Fitting a strand and a helix to a Listeria leucine-rich repeat protein

An exposed β-strand edge beside a patch of nonpolar side chains poses two chemical problems at once. The edge offers backbone groups that need hydrogen-bond partners in register, while the patch calls for a complementary shape. Such a site was presented by the target, a BspA family leucine-rich repeat surface protein from Listeria monocytogenes. All structures here were predicted, and all changes in binding came from a computational model's assessment of those interfaces, with nothing measured.

Target sequence, possibly a single domain: TPSLTDISRMVTLCRKLSELDVSGLNTSSVTNMYAAFSNTNSLKELDISNFDTSSVTDMSYMFSYCTSLEELDLSTFDTSSVTNMGMMFNGCTALKSLYLDNFTTAKTMTDMF

Starting minibinder, 74 residues: MMRLFYEDGKVKGEQFNRKTKEKETFEFDLETGEIKFSKNGKPKRLSPSEFENSLFVRLFFQFLRFILRIYLLR

Structure prediction before any mutation:
């Protein structure tokens, strides 16, 4: 059974998507999460607490233009392998609360908002 | 634990280091322009090293600029 290694732009074209259940995804081998949820303009909630991010190197633009999210809980994310977090939350104009419990410094983390 | 949030006209940041038992908080009041940094419940001034090297400090000021763009530019 092949392992999932790349979820870049997974739901980028889903502008009308208002609910998404990704609890069944095994992300333990994923290295690339570039723009995975970008431009999901109608999504008000996203539970990705099951994601294993320990192998991820690119999180840039991951939530770019998620314009309806008010809160995002990334407390379970392990960012120790991440090299690029640029623009992660660019365009998240409704965002009022963000949990980043285990975030560490990445080589590129400017302009995350 | 690290959290950045906006509530009641204030931009806030909280961090708790479970190994050292240190708690740090930021608060910026949009009405008065006052910023407060506290460590373990006591007001503290940020050192130049903290401005340059602390992830929490760097992320707080990025988030602050972001909130100011949204709510002060109307």
């Amino acid at each position: 059974t092949p392992s999932l290694t790349d979820i870049s732009r997974m739901v980028t074209l889903c502008r009308k998507l208002s609910e998404l259940d990704v609890s069944g995804l095994n992300t333990s081998s994923v290295t690339n999460m570039y723009a995975a949820f970008s431009n999901t303009n109608s999504l008000k909630e996203l539970d990705i607490s099951n994601f294993d991010t320990s192998s991820v190197t690119d999180m840039s633009y991951m939530f770019s233009y998620c314009t309806s999210l008010e809160e995002l809980d990334l407390s379970t994310f392990d960012t120790s392998s991440v090299t690029n977090m640029g623009m992660m939350f660019n365009g998240c104009t409704a965002l009022k609360s963000l949990y980043l419990d285990n975030f560490t410094t990445a080589k590129t983390m400017t302009d995350m908002f | 634990m690290m959290r950045l949030f906006y509530e009641d006209g204030k931009v806030k940041g909280e961090q708790f280091n479970r190994k050292t038992k240190e708690k740090e908080t930021f608060e910026f009041d949009l009405e008065t322009g006052e910023i407060k940094f506290s460590k373990n419940g006591k007001p503290k001034r940020l050192s130049p090293s903290e401005f340059e090297n602390s992830l929490f400090v760097r992320l707080f000021f990025q988030f602050l600029r972001f909130i100011l763009r949204i709510y002060l530019l109307r």

The binder's first strand paired with the target's backbone at K96, L98 and L100. Its second helix lay across the target's loops, from F103 and T104 past M109 and F113 to C92 and T93. Each mutant was made from, and compared with, the working design, meaning the best design up to that point.

1. Q62T, in the second helix, was expected to give a weaker binder. The glutamine had hydrogen-bonded to the target's backbone at M109, D111 and M112 while resting against F113. The mutant could not be placed with confidence, but a short, β-branched threonine would plausibly reach less far and sit less comfortably in a helix. The starting design was retained.

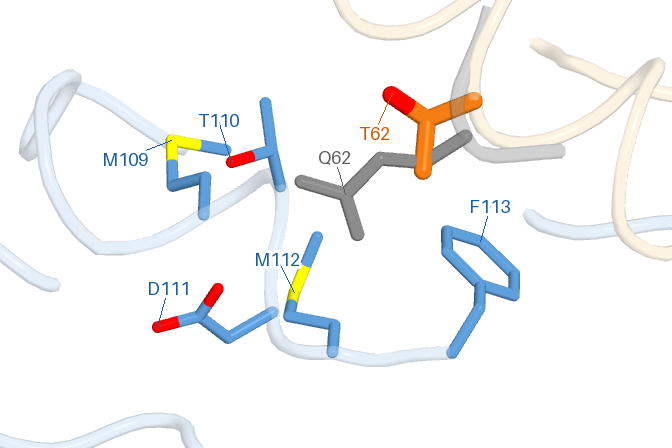
Q62T near the target's M109, D111, M112 and F113, with the old side chain gray, the new one orange and target residues blue. Throughout, dashed lines are the polar contacts of just the one model drawn; the discussion ignores those that don't recur across predictions.

2. With R3F, Y6E and F66W together, a much weaker binder was expected, and the mutant was set aside. R3 had hydrogen-bonded to the target's S97 and Y99, Y6 had paired with the backbone of K96, and F66 had touched C92 and F113. No reliable complex emerged, so the loss could not be traced to any one mutation.

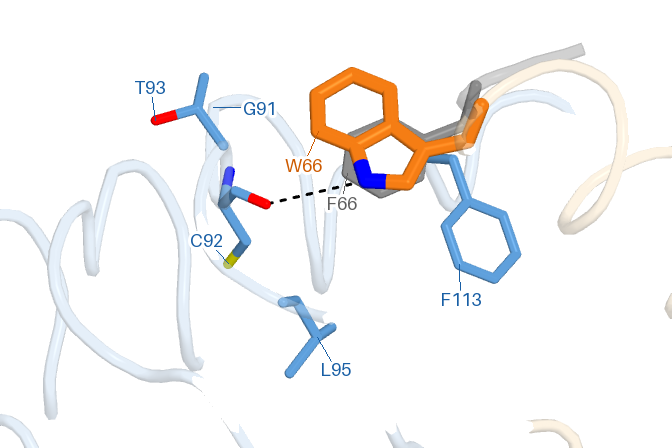
F66W beside the target's C92, T93, L95 and F113.

3. The Q62M mutant was expected to be a stronger binder and became the working design. Methionine gave up the glutamine's hydrogen bonds and lay against the target's M112 and F113. Considered alongside threonine, this suggested that a long, flexible nonpolar side chain suited the position and that the polar contacts were dispensable.

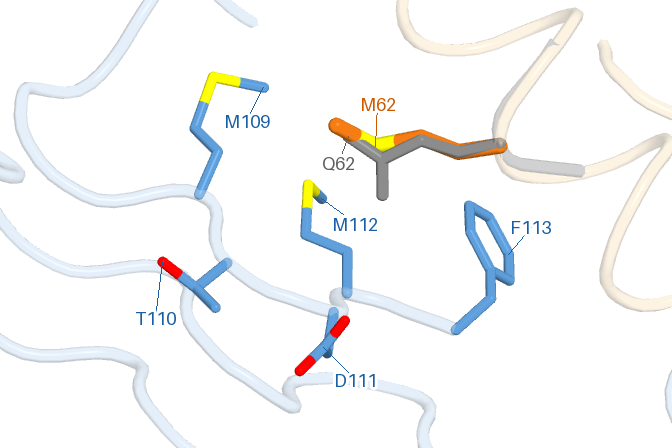
Q62M with the target's M109, M112 and F113.

4. F63E, one step along the helix, was expected to make a far weaker binder and was discarded. The phenylalanine had met the ring of the target's F113. The mutant's pose was uncertain, but a carboxylate in these largely hydrocarbon surroundings would probably lose its water with little compensation.

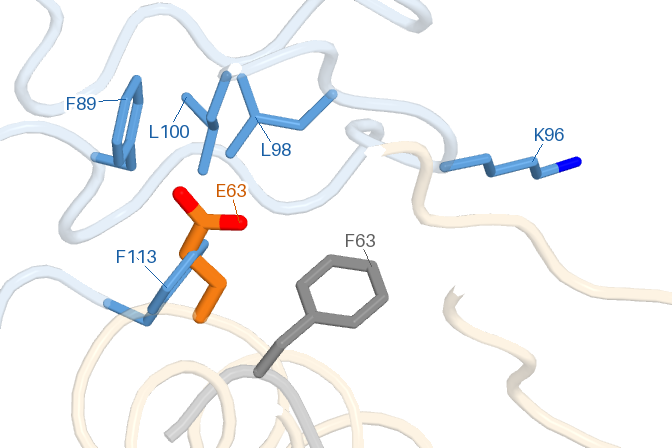
F63E, laid onto the earlier design's pose, among the target's F89, K96, L98, L100 and F113.

5. For R3M, in the first strand, the expectation was a much weaker binder, and arginine stayed. Methionine still touched the target's Y99 but made no hydrogen bond to it or to S97, and the binder's L4 lost contact with the target's L100. A new salt bridge from the binder's R18 to the target's D101 evidently did not compensate. Position 3 seemed to need a polar group for the hydroxyls facing it.

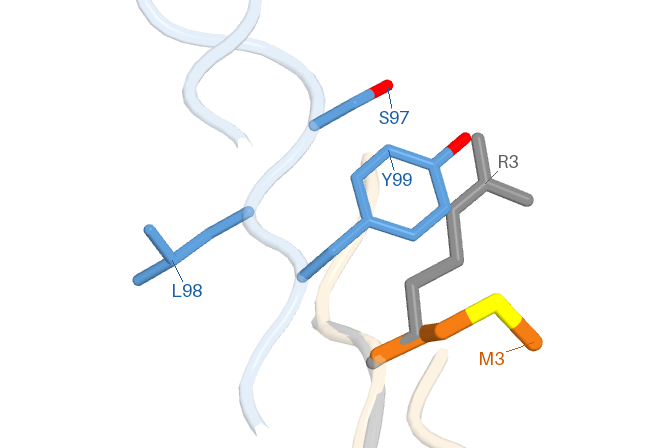
R3M opposite the target's S97, L98 and Y99.

6. Combining R3Y with F66M produced a mutant expected to be a weaker binder, which was not kept. Tyrosine preserved the hydrogen bonds to the target's S97 and Y99 and added nonpolar contact along that strand. Methionine, however, reached only F113, where F66 had also touched C92 and L95. The missing ring was a plausible cause, although the binder's L4 again lost the target's L100 and neither mutation was tested alone.

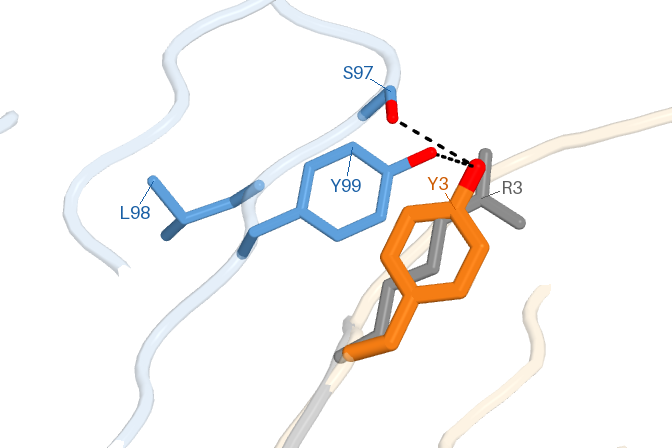
R3Y alongside the target's S97, L98 and Y99.

7. L4I and P48R were together expected to yield a stronger binder, and both were carried forward. Isoleucine kept the backbone pairing with the target's L98 and extended side-chain contact from L100 alone to L98, L100 and F113. The binder's F63 also gained the target's K96. Position 48, in the first helix, had no lasting target contact as either residue. The β-branched isoleucine, well suited to strands, offered the more visible explanation, though its effect was not isolated.

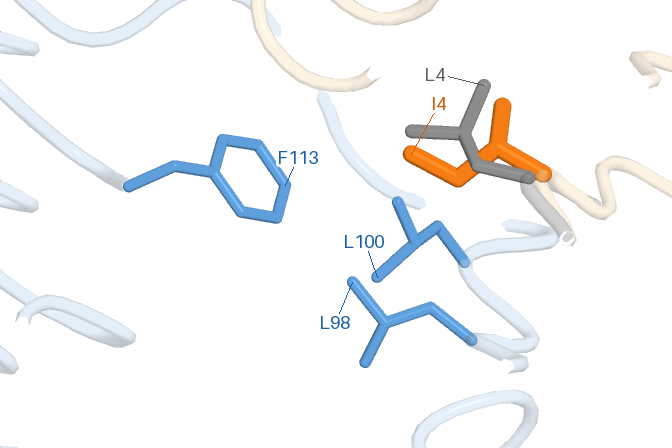
L4I with the target's L98, L100 and F113.

8. The mutant bearing L55V, L59Y and L68R was expected to be a stronger binder, making it the new working design. L59 had touched only the target's M112, whereas tyrosine spanned L100, F103, M109 and M112 and hydrogen-bonded to the backbone of T104. The smaller V55 kept the target's T104 and T105 but gave up F103 and M109, perhaps making room for the ring. Nearby, the binder's M62 shifted from the target's M112 to M109. Position 68 stayed clear of the target, and the gain belonged to the set as a whole.

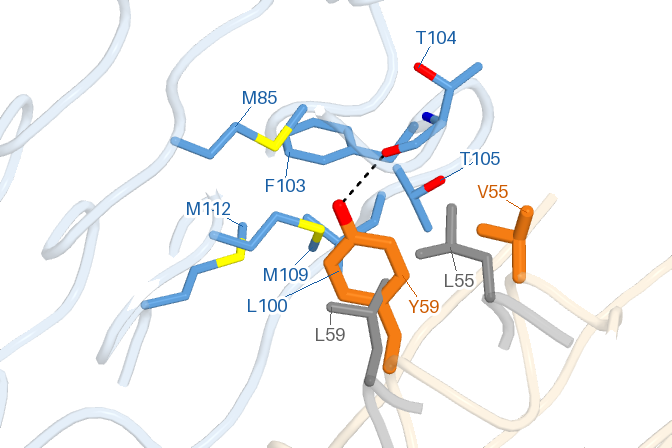
L59Y and L55V near the target's L100, F103, T104, T105, M109 and M112.

9. R3H, K44Q and R58Q left an essentially equivalent binder by prediction, so none was adopted. Histidine kept the hydrogen bond to the target's S97 and leaned on Y99 without hydrogen-bonding to it. Q58 only grazed the target's T105, against which arginine had rested, and loop position 44 made no persistent contact. The binder's F63 gained the target's L98 while M1 lost D101, so small effects may have cancelled.

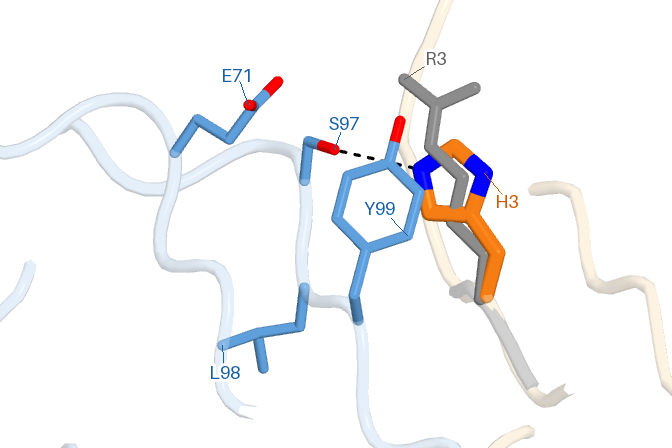
R3H near the target's E71, S97, L98 and Y99.

10. A far weaker binder was expected from R18N, F63M and R69S, which were dropped. F63 had lain against the target's K96 and F113, R69 had hydrogen-bonded to the backbone of F113, and R18 had no stable contact in the working design. Without a trustworthy pose the cause remained open, but the result was consistent with a need for the ring at 63.

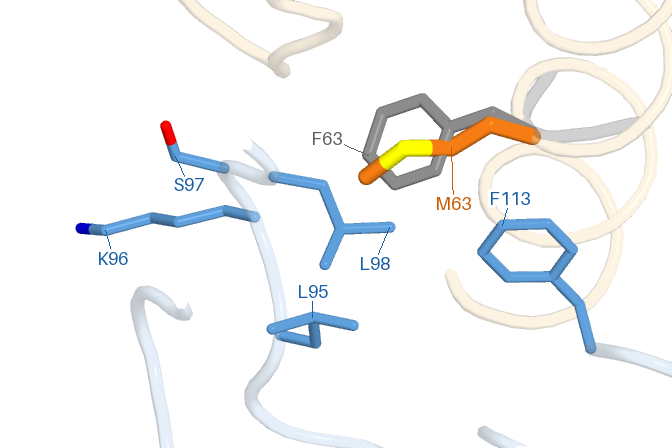
F63M beside the target's K96, L98 and F113.

11. M1K, F5W and F66N gave a mutant expected to be a much weaker binder, and it went no further. The original residues had touched the target's D101, its S97, and its C92, L95 and F113, respectively. The new arrangement could not be resolved. A small amide seemed a poor substitute for F66 on a nonpolar patch, though either strand mutation could have contributed.

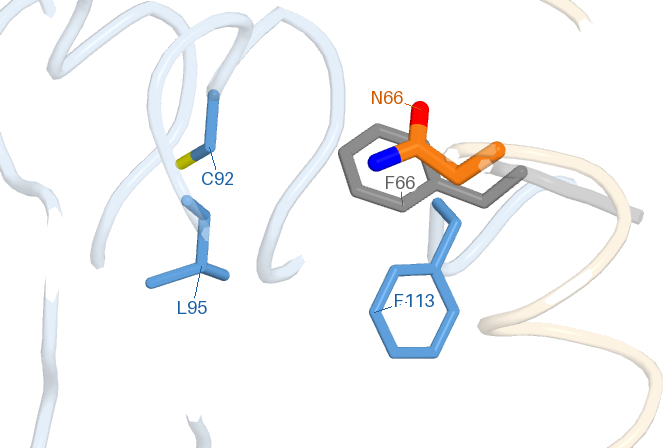
F66N with the target's C92, L95 and F113.

12. The combination of M1S, I4M and Y59M was expected to be a far weaker binder and was rejected. S1 scarcely reached the target's D101. M4 kept its backbone pairing but lost side-chain contact with L98 and L100, while M59 lost F103 and the hydrogen bond to T104. Nonpolar character alone apparently could not replace the shapes of isoleucine and tyrosine.

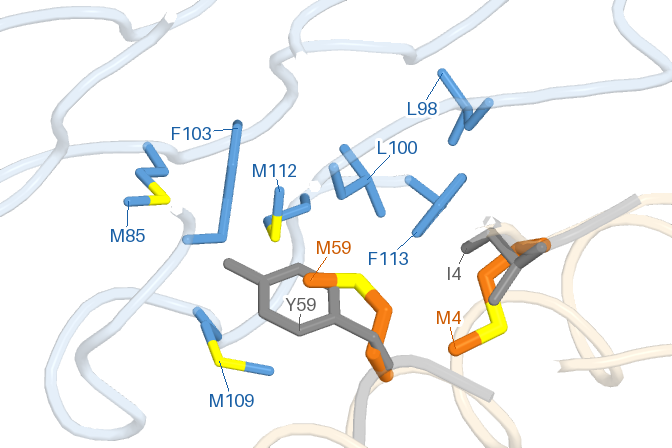
Y59M and I4M among the target's L98, L100, F103, M109 and M112.

13. With I4L, R58Q and Y59L, the prediction was for a much weaker binder, leaving the working design unchanged. L4 retained only its backbone pairing, and Q58 left the target's T105. L59 touched the target's M109 and M112 but lacked tyrosine's contacts with L100, F103 and T104. Since R58Q had been tolerated in mutant 9, the two returns to leucine were the likelier causes.

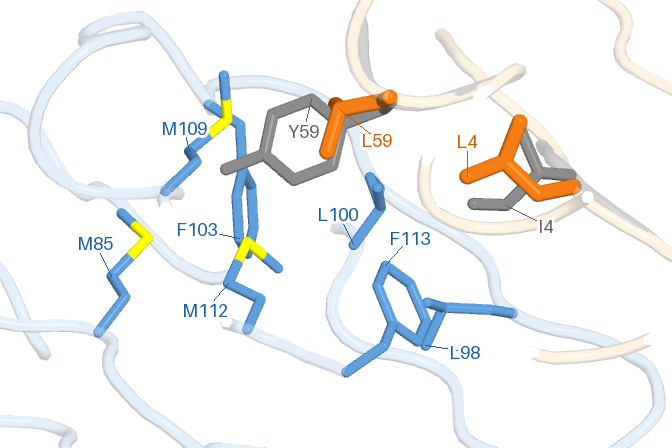
Y59L and I4L with the target's L98, L100, F103, M109 and M112.

14. R3H, this time with E14I and F28Y, was expected to make a stronger binder, and all three entered the working design. As in mutant 9, histidine hydrogen-bonded to the target's S97 and touched Y99, and the binder's F63 gained the target's L98. Positions 14 and 28, in the second and third strands, did not engage the target consistently. They may have influenced the binder's own fold, but the contacts did not explain the gain.

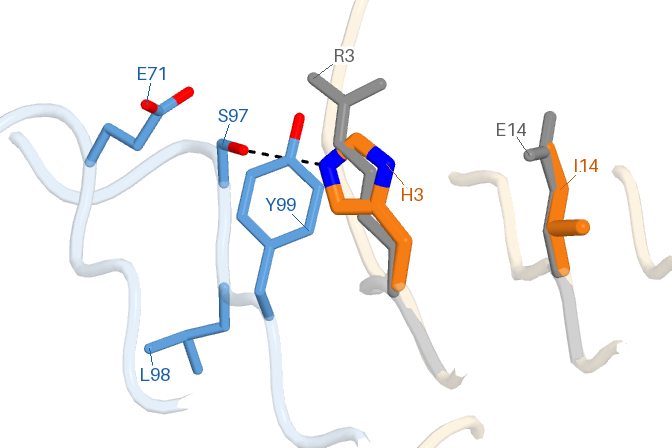
R3H and E14I, shown with the target's E71, S97, L98 and Y99.

15. M1H was expected to be neither a stronger nor a weaker binder, and methionine was kept. The terminal side chain exchanged contact with the target's D101 for contact with Y99. This exchange suggested some latitude at the end of the strand.

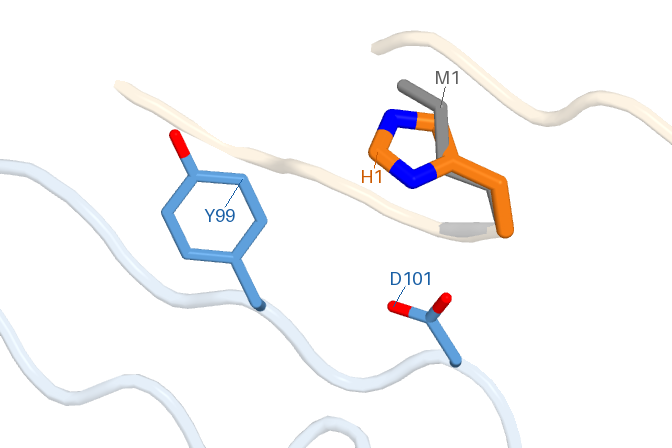
M1H near the target's Y99 and D101.

16. Pairing F5Q with M62A was expected to result in a weaker binder, so neither was retained. Glutamine touched the target's S97, as phenylalanine had. Alanine kept contact with F113 but no longer reached M109. That fitted a preference for length at 62, although a cost from losing the ring at 5 could not be excluded.

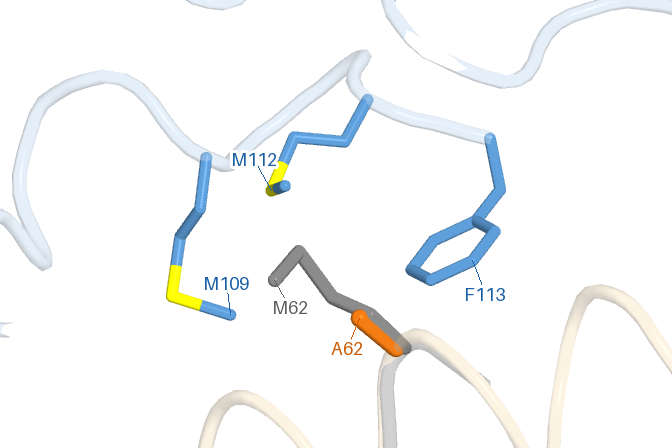
M62A beside the target's M109, M112 and F113.

17. A weaker binder was the expectation for I4L, F5K and I70V, and the mutant was abandoned. Leucine again lost isoleucine's side-chain contacts with the target's L98 and L100. K5 merely brushed the target's K96 and S97, and the shorter V70 hardly reached T93. The binder's F63 also lost the target's K96 and L98, suggesting a looser fit where strand and helix met.

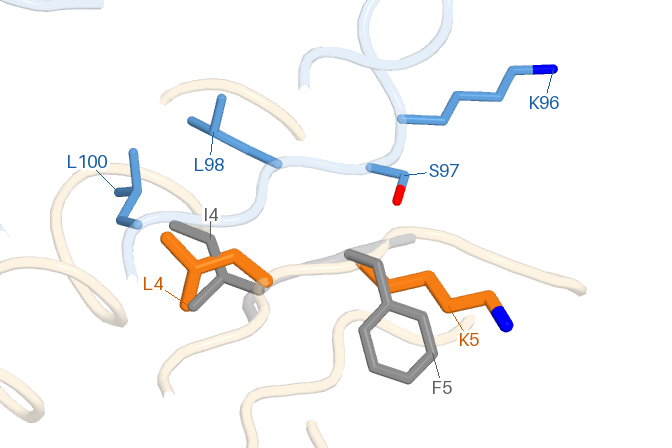
I4L and F5K along the target's K96, S97, L98 and L100.

18. The F5Q, F66W and R69W mutant was expected to be a weaker binder and was passed over. Q5 still touched the target's S97. W66 added G91 and T93 but lost L95, while W69 forfeited the hydrogen bond to the backbone of F113 and found no lasting partner. The binder's I4 also lost its side-chain contacts with the target's L98 and L100. The added bulk may have disturbed the helix's seating, though F5Q had also appeared in mutant 16.

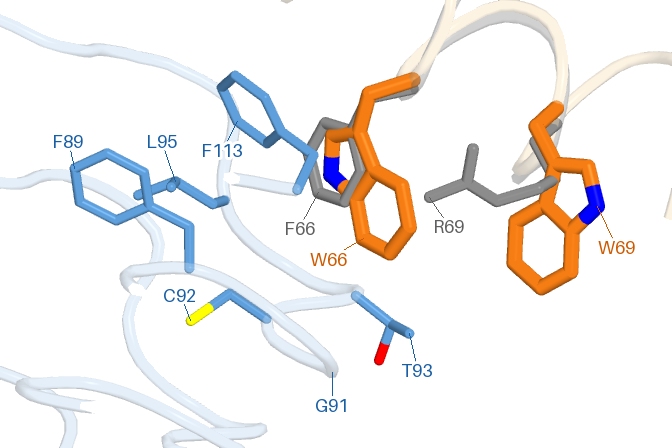
F66W and R69W near the target's G91, C92, T93, L95 and F113.

19. M1N, M2R and Y59T were expected to give a far weaker binder and were not carried forward. N1 made a backbone hydrogen bond to the target's D101, and R2 kept the strand pairing while adding hydrogen bonds to the backbone of L100 and F103. T59, however, only skimmed L100 and M109. The extra polar contacts apparently could not offset the loss of tyrosine's broad coverage.

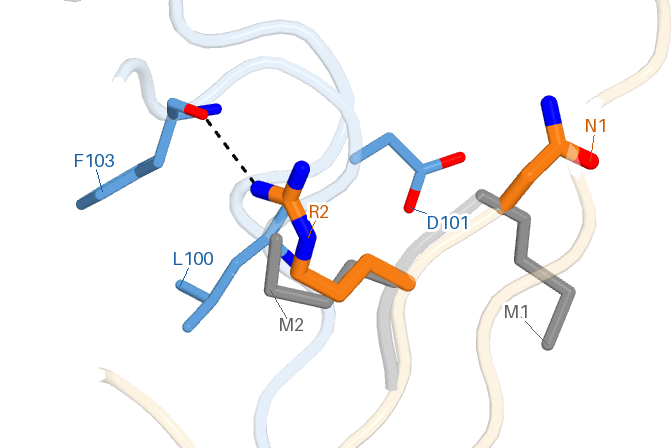
M2R and M1N with the target's L100, D101 and F103.

The best design overall was mutant 14, carrying R3H, L4I, E14I, F28Y, P48R, L55V, L59Y, Q62M and L68R. Its interface was predicted with confidence, and it was expected to be a far stronger binder than the starting design.

Final sequence: MMHIFYEDGKVKGIQFNRKTKEKETFEYDLETGEIKFSKNGKPKRLSRSEFENSVFVRYFFMFLRFIRRIYLLR

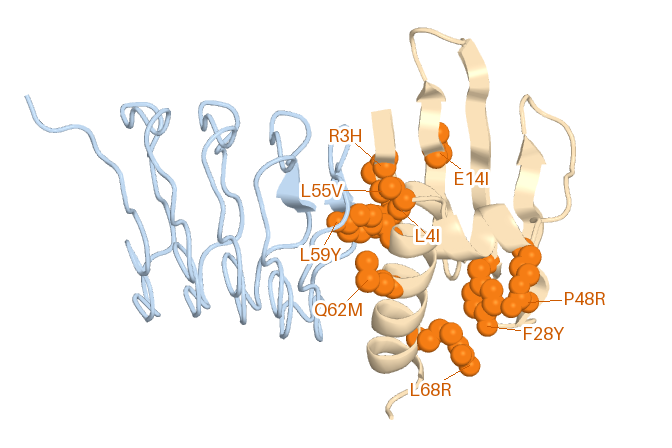
The final complex, with the target pale blue, the binder pale orange and side chains that differ from the start as orange spheres.

On the strand, the predictions favored backbone pairing from binder positions 2, 4 and 6 to the target's L100, L98 and K96. They favored isoleucine at 4, against the target's L98 and L100, and a side chain at 3 able to hydrogen-bond to S97 while lying on Y99. Position 1 accepted methionine or histidine.

On the helix, they favored tyrosine at 59, covering the target's L100, F103, M109 and M112 and hydrogen-bonding to T104, with a compact valine at 55 beside it. Methionine at 62 and phenylalanines at 63 and 66 surrounded the target's F113, while R69 hydrogen-bonded to its backbone and I70 covered T93. Many of these preferences were inferred from combined mutations. The clearest things to avoid were an acidic residue at 63, a short one at 62 and a purely nonpolar one at 3. Every mutant that replaced F5, Y59 or F66 was also predicted to bind more weakly, though always in company with other changes.